The surface at issue is a mostly helical patch, bordered by loops and strands, near the N-terminus of type III pantothenate kinase (coaX) from Pseudoalteromonas translucida. The binder is an antibody Fv, numbered sequentially along each chain. Every structure and outcome here is a computational prediction, with no experimental measurement behind it.

Target: MKLLIDVGNTSLKAKLWQNEQVQACDLNNLPWHAITHVIYACVGRSELLNAILAQAAFNSISCFEAKVTKTLGGLTCAYEHFNNLGIDRWLALIASFTLYPNKACIVVDAGTATTIDVLNCDGQHLGGWILPGLDLMTRSLTQNTQRVFDDENTPFTNQLGINTPNGLKNGALVATIGAINQAKPYLNDKNTQIIFAGGYGSLLQQQFKESIFDPMLVIKGLNYWYELDENSNKL

Starting binder: VH: EVQLVQSGAEVKKPGSSVKVSCKASGGTFSSYAISWVRQAPGQGLEWMGVIIPIFGVPNYAQKFQGRVTITADESTSTAYMELSSLRSEDTAVYYCARDYYDSSGYYLDYWGQGTLVTVSS VL: NFMLTQPHSVSESPGKTVTISCTRSSGSIASNYVQWYQQRPGSAPTTVIYEDNQRPSGVPDRFSGSIDSSSNSASLTISGLKTEDEADYYCQSYDSSNHYVVFGGGTKLTVL

Predicted starting complex, target first:
Amino acid sequence: MKLLIDVGNTSLKAKLWQNEQVQACDLNNLPWHAITHVIYACVGRSELLNAILAQAAFNSISCFEAKVTKTLGGLTCAYEHFNNLGIDRWLALIASFTLYPNKACIVVDAGTATTIDVLNCDGQHLGGWILPGLDLMTRSLTQNTQRVFDDENTPFTNQLGINTPNGLKNGALVATIGAINQAKPYLNDKNTQIIFAGGYGSLLQQQFKESIFDPMLVIKGLNYWYELDENSNKL
Amino acid sequence: EVQLVQSGAEVKKPGSSVKVSCKASGGTFSSYAISWVRQAPGQGLEWMGVIIPIFGVPNYAQKFQGRVTITADESTSTAYMELSSLRSEDTAVYYCARDYYDSSGYYLDYWGQGTLVTVSS
Amino acid sequence: NFMLTQPHSVSESPGKTVTISCTRSSGSIASNYVQWYQQRPGSAPTTVIYEDNQRPSGVPDRFSGSIDSSSNSASLTISGLKTEDEADYYCQSYDSSNHYVVFGGGTKLTVL
Repeated sequence: MKLLIDVGNTSLKAKLWQNEQVQACDLNNLPWHAITHVIYACVGRSELLNAILAQAAFNSISCFEAKVTKTLGGLTCAYEHFNNLGIDRWLALIASFTLYPNKACIVVDAGTATTIDVLNCDGQHLGGWILPGLDLMTRSLTQNTQRVFDDENTPFTNQLGINTPNGLKNGALVATIGAINQAKPYLNDKNTQIIFAGGYGSLLQQQFKESIFDPMLVIKGLNYWYELDENSNKL
Repeated sequence: EVQLVQSGAEVKKPGSSVKVSCKASGGTFSSYAISWVRQAPGQGLEWMGVIIPIFGVPNYAQKFQGRVTITADESTSTAYMELSSLRSEDTAVYYCARDYYDSSGYYLDYWGQGTLVTVSS
Repeated sequence: NFMLTQPHSVSESPGKTVTISCTRSSGSIASNYVQWYQQRPGSAPTTVIYEDNQRPSGVPDRFSGSIDSSSNSASLTISGLKTEDEADYYCQSYDSSNHYVVFGGGTKLTVL
């Protein structure tokens, strides 16, 4: 089985990969004798990642850090300076490309930032957008204006707001939906799959008929990155 | 600021066991490896094994397989080394040391004061 | 599954330079970083060189480390010898194939 690790700026996510499925794991009770590979992506420093890599070395387990490349298998990165693309965006593209073959994809990761990436059916990443995430949109107004206030109990909806909390929250959601809809003209809609990940991915998915929410998209991308990278070396 | 304080000297009879403690302070305990190293009188350093406390899975030098047990208790920030079936040649100073490990390197950067274990009849 | 071999003892006069060798028996010395520890009588070891040639804070620049791939060895060089440098010195590396720490046999440095 493989140990898949995604290190973000605020947290480390670890999952096991076995039988083509993501499985939960407990870092205090990892099956080190059954793990054959550690596949990871890292955006910053992590003492916990360093400990995992040390334990892997002690158990003769090979470790692989995912990196952005201009091409991987049939997938091509849009960025001229491909290392400027965030590794999490690249992994989400890899997973989307692998899971939805021959489909154009709009890939939305709704976390601290909302990222929207456009992938055509031929595996060409066409580029994308970076937006403030829903919470950051609302916080930017409440922290930077005197007359805009928030109510924690007010939901995000796509309706016109008739009070300040509704206007704030619904405006953030509508702006995000609008950005996602603006990505559609870059693709042929017949085979387009919209895929949502991240903490607000489920909320956004509910706004788009026939879209998919996959909270494990980036983690799956780690496994597929490794498989595609390994197949390239087999020739 | 990292300090490793070991338990006191012990006198043991052949065939018995000893358990030495190593309490860490002044830093993160759970994610740093703790190695155990011994030194017989007039002899060199001999690595015995290592544990990363959060994982709880020790790795032992082949010479000590079957006689050594290394454990860690995260709640007390304490690592333990137990050596069984003691012989006179196990008379040594036993050290714990924190392993520094990152993408750049690996070395023992903080050492305990040592624990003398004397095995005599 | 390798050994690190050091001379049993070396001696030199104050102000002079000494080099202590550390030869790896199998595999390349360059495969893993080499550390050097100083141990004075009755004390725990302390690091004087890590990662082949790096000095921890507080270690004088007269201590230096190097790697020689042709002789498959690491060296600790101490220039401007002082009487306080009299100690046992150990090299150390990691055996990635057997997943454990390897120490050299140690070198007693005498400053006369």

Binder residues are marked heavy or light, and unmarked residues belong to the target. Each variant is built on the template, the best design so far. The first template is the starting binder, which has no reliable pose and hence no contacts to assign.

What happens with heavy S30I in CDR-H1 plus heavy V57T and heavy P58A in CDR-H2? The variant ranks just as poorly as the template. Moving hydrophobic bulk between the loops and removing a rigid proline yields no settled pose, and the edits are dropped.

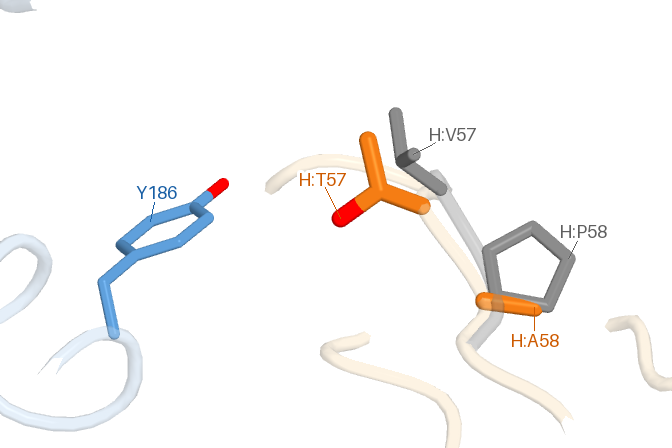
Heavy V57T and heavy P58A appear with target Y186, with old side chains gray, new ones orange and target residues blue. The close-ups each come from a single predicted structure, whose polar contacts are dashed; some don't hold up in repeat predictions, and the text doesn't count them.

How do heavy V57T and heavy P58A fare alongside light H99W, a larger ring in CDR-L3? Predicted affinity is no different. The binder's placement remains uncertain, and the template stays.

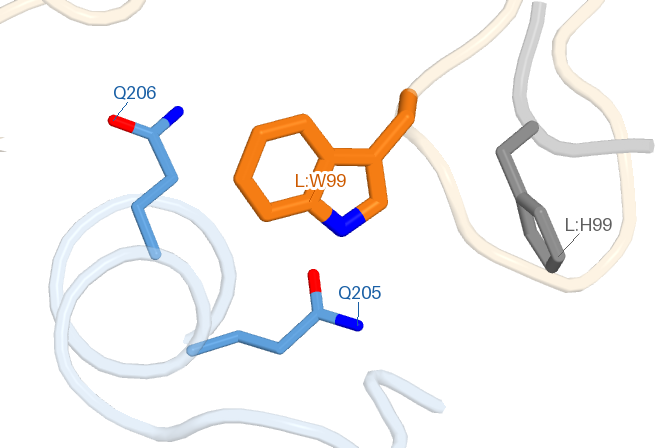
Light H99W is shown with target Q205 and Q206.

What if heavy P58A is joined by two conservative CDR-H2 edits, heavy I54L and heavy V57I? The prediction is again a tie. Reshaping these aliphatic side chains defines no interface, and nothing is kept.

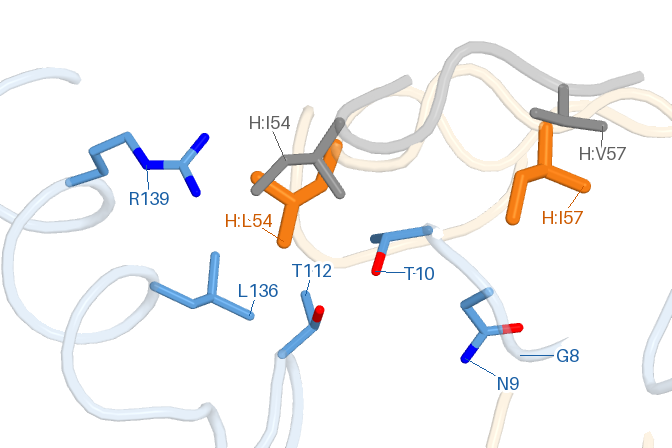
Heavy I54L and heavy V57I appear with target N9, T10, T112, L136 and R139.

Does heavy Y100W in CDR-H3 matter when combined with heavy V57T and heavy P58A? The ranking stays equally poor. With no dependable pose for the variant, the starting binder remains the template.

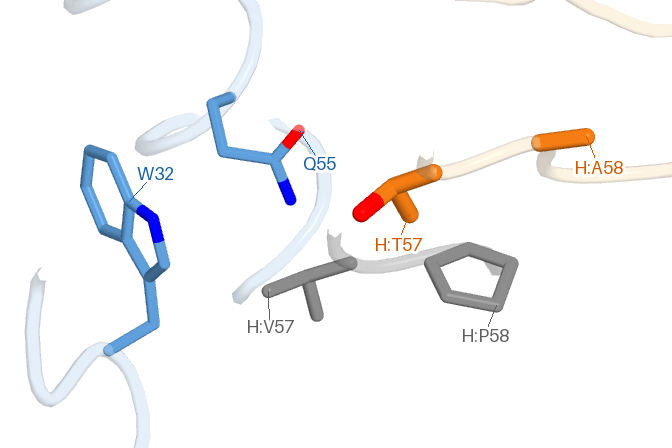
Heavy V57T and heavy P58A are drawn with target W32 and Q55.

What follows when heavy V57T and heavy P58A accompany heavy V50R, which puts a long, positive side chain in CDR-H2? Predicted affinity increases, and all three edits enter the template. The arginine plausibly contributes, since the other two brought no gain with other partners, but the pose is too uncertain to show how.

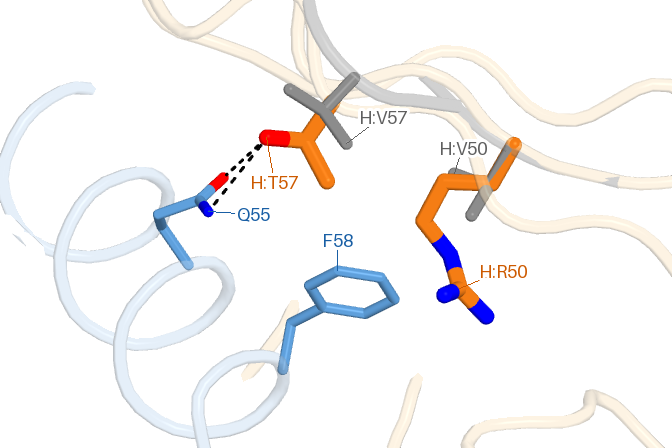
Heavy V57T and heavy V50R appear with target Q55 and F58.

How does the reversal heavy R50V do together with heavy N59Y, also in CDR-H2? This variant comes out behind in the prediction and is discarded. No reliable contacts explain the loss, and either edit could be responsible.

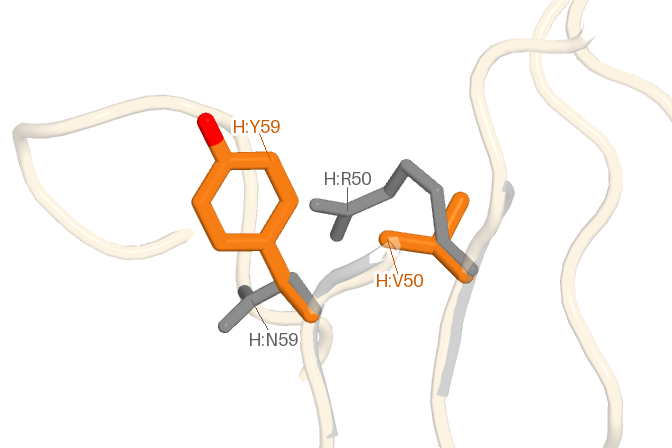
The close-up shows heavy N59Y and heavy R50V.

What does heavy R50I do alone? It is expected to reduce affinity, so arginine stays. This template prefers it to a branched hydrophobic residue, though without a settled pose the reason is unknown.

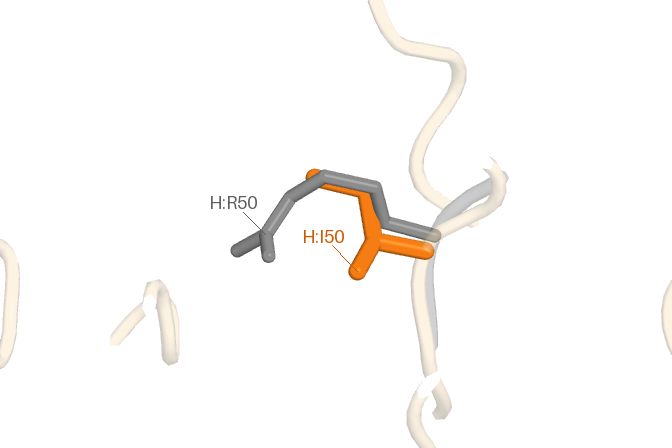
The close-up shows heavy R50I.

And heavy R50V paired with heavy F55W, which enlarges a CDR-H2 ring? The pair ranks worse and is not kept. Its placement is unresolved, and the effects of the two edits cannot be separated.

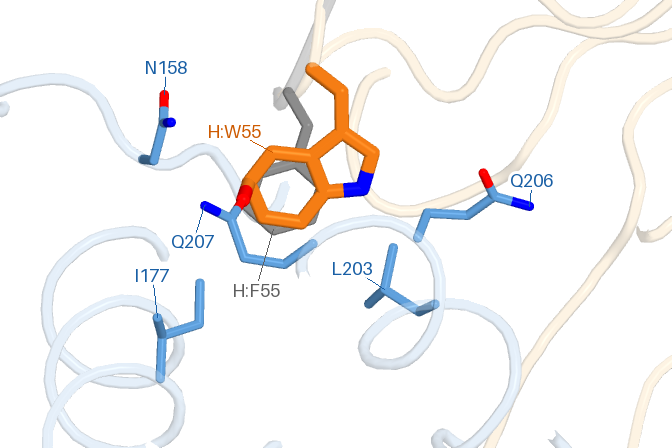
Heavy F55W is drawn with target N158, I177, L203, Q206 and Q207.

What comes of editing CDR-H3 with heavy D99G, heavy S103R and heavy Y106F, at positions with no assignable contacts? Predicted affinity is higher, and the variant becomes the template.

A defined pose now appears on the helical patch. Heavy R103 forms a salt bridge with E65 on a strand, while heavy G99 and heavy F106 make no consistent contact. Losing an acid and gaining a base may suit a surface bearing glutamates, and glycine may let the loop bend differently, but no single edit can take the credit.

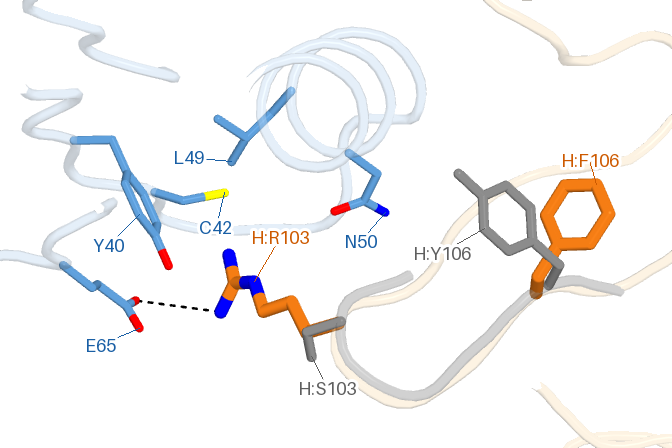
Heavy S103R and heavy Y106F appear with target Y40, C42, L49, N50 and E65.

In the template, heavy F55 nestles against W32, A51, I52 and Q55. Heavy Y101 lies against N50 and A54, with a backbone hydrogen bond to N50, and light Y94 in CDR-L3 has no steady partner. What do heavy F55Y, heavy Y101Q and light Y94F do together? Predicted affinity decreases sharply, and the template is retained. The defined pose is lost, perhaps because both heavy edits make packing side chains more polar.

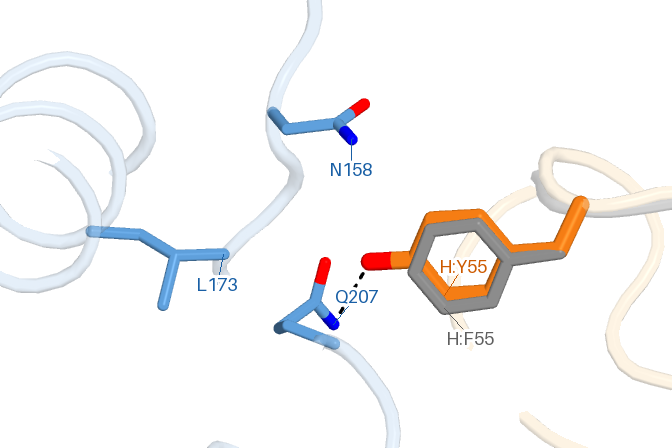
Heavy F55Y is shown with target N158, L173 and Q207.

Heavy R50 only grazes Q55 and F58, heavy I54 rests on the loop residues L27 and N28, and heavy Y101 meets N50 and A54. How do heavy R50L, heavy I54F and heavy Y101T fare? The variant falls far behind in the prediction and is set aside. It has no reliable pose. Threonine may be too short to replace the tyrosine ring, or phenylalanine may crowd the target loop, but the edits are not tested separately.

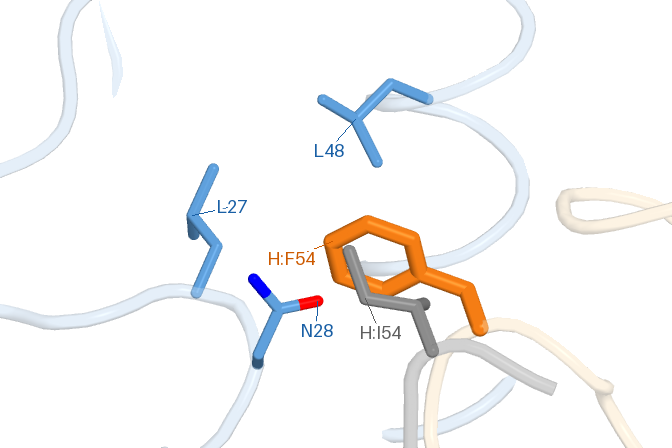
Heavy I54F appears with target L27, N28 and L48.

What about heavy R50V with the CDR-H3 edits heavy D102S and heavy L108F? The arginine skims Q55 and F58, the aspartate just reaches N50, and the leucine has no lasting target contact. This combination ranks better, and all three edits are carried forward.

Heavy V50 sits against F58, while heavy S102 only brushes N50 and heavy F108 makes no steady contact. Elsewhere, heavy I52 gains packing with A54 and Q55, and heavy Y101 with L53. In exchange, heavy S31 loses L48, heavy Y32 loses E47, and heavy T57 gives up its hydrogen bond to Q55. A smaller residue at heavy position 50 may let the helix settle closer. Valine was also present in earlier variants that ranked worse, so any benefit probably depends on the surrounding sequence, including the remodelled CDR-H3.

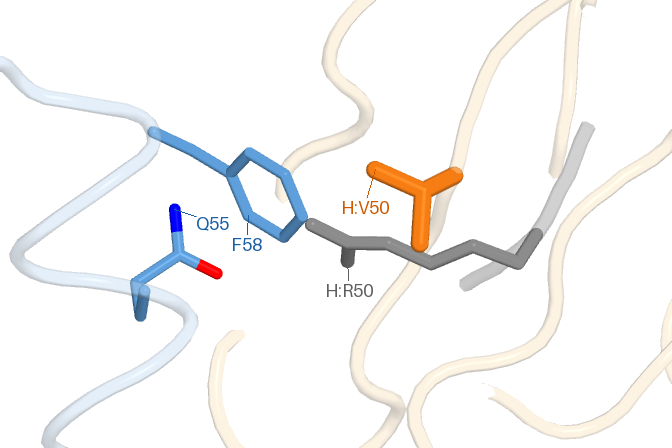
Heavy R50V is drawn with target Q55 and F58.

Heavy V50 and heavy F106 both now press against F58. What is the effect of heavy V50I and heavy F106M? Predicted affinity is lower, so the template stands.

Both new residues still touch F58. Heavy W47 joins them, heavy S31 regains L48, and heavy T28 adds a backbone hydrogen bond to E47. However, heavy Y101 loses its backbone hydrogen bond to N50, and light Y94 loses the contact with F58 that it has in this template. The exact fit around F58 may matter more than added contacts.

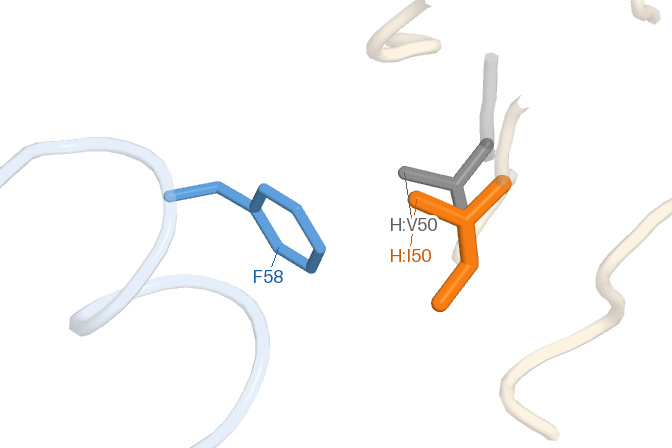
Heavy V50I is shown with target F58.

What does heavy F55Y do by itself, where the phenylalanine lies among W32, A51, I52 and Q55? It is expected to reduce affinity greatly and is rejected. The binder no longer has a dependable pose. Because the only addition is a hydroxyl, the likely cause is a snug, largely nonpolar pocket that cannot fit the group or repay the cost of stripping away its water. This edit alone could account for the earlier large loss in which it took part.

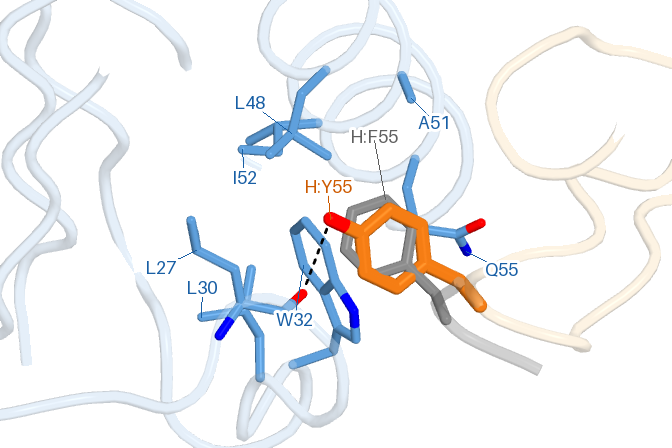
Heavy F55Y appears with target L27, L30, W32, L48, A51, I52 and Q55.

The best design overall carries the heavy-chain edits V57T, P58A, D99G, D102S, S103R, Y106F and L108F, with heavy position 50 back at valine and the light chain unchanged. It ranks far better than the start, though its modelled interface is only moderately certain.

Final binder: VH: EVQLVQSGAEVKKPGSSVKVSCKASGGTFSSYAISWVRQAPGQGLEWMGVIIPIFGTANYAQKFQGRVTITADESTSTAYMELSSLRSEDTAVYYCARGYYSRSGFYFDYWGQGTLVTVSS VL: NFMLTQPHSVSESPGKTVTISCTRSSGSIASNYVQWYQQRPGSAPTTVIYEDNQRPSGVPDRFSGSIDSSSNSASLTISGLKTEDEADYYCQSYDSSNHYVVFGGGTKLTVL

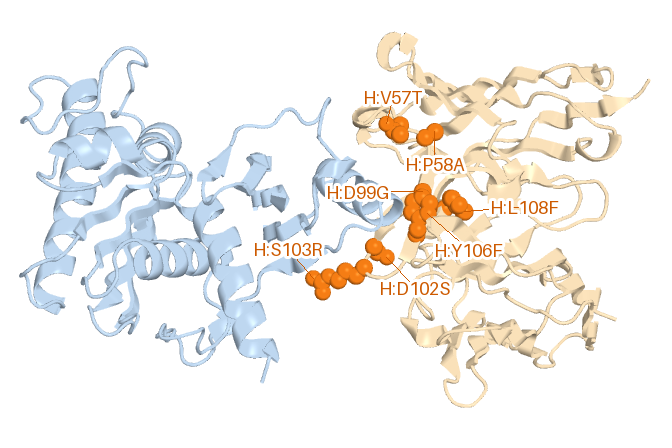
The whole final complex shows the target in pale blue and the binder in pale orange, with side chains that differ from the start as orange spheres.

The predictions favor a binder that lays hydrophobic and aromatic side chains along the target helix from E47 to F58. The clearest preference is for phenylalanine at heavy position 55, beside W32 and I52. Aliphatic heavy I52 lies along the helix, and heavy I54 meets N28. Heavy Y101 covers L53, A54 and A57 and makes a backbone hydrogen bond to N50, which heavy Y100 also touches. Compact heavy V50 and the rings of heavy F106 and light Y94 surround F58.

Polar side chains complete the modelled interface: heavy N59 hydrogen-bonds to Q55, and light H99 to S60 and the backbone of A57. A less acidic CDR-H3 accompanies the later gains, although the salt bridge from heavy R103 is not among the final contacts.

Above all, the predictions disfavor tyrosine at heavy position 55. More tentatively, because these edits came in groups, they argue against replacing heavy Y101 with a smaller polar residue, enlarging heavy I54, or combining isoleucine at heavy position 50 with methionine at heavy position 106.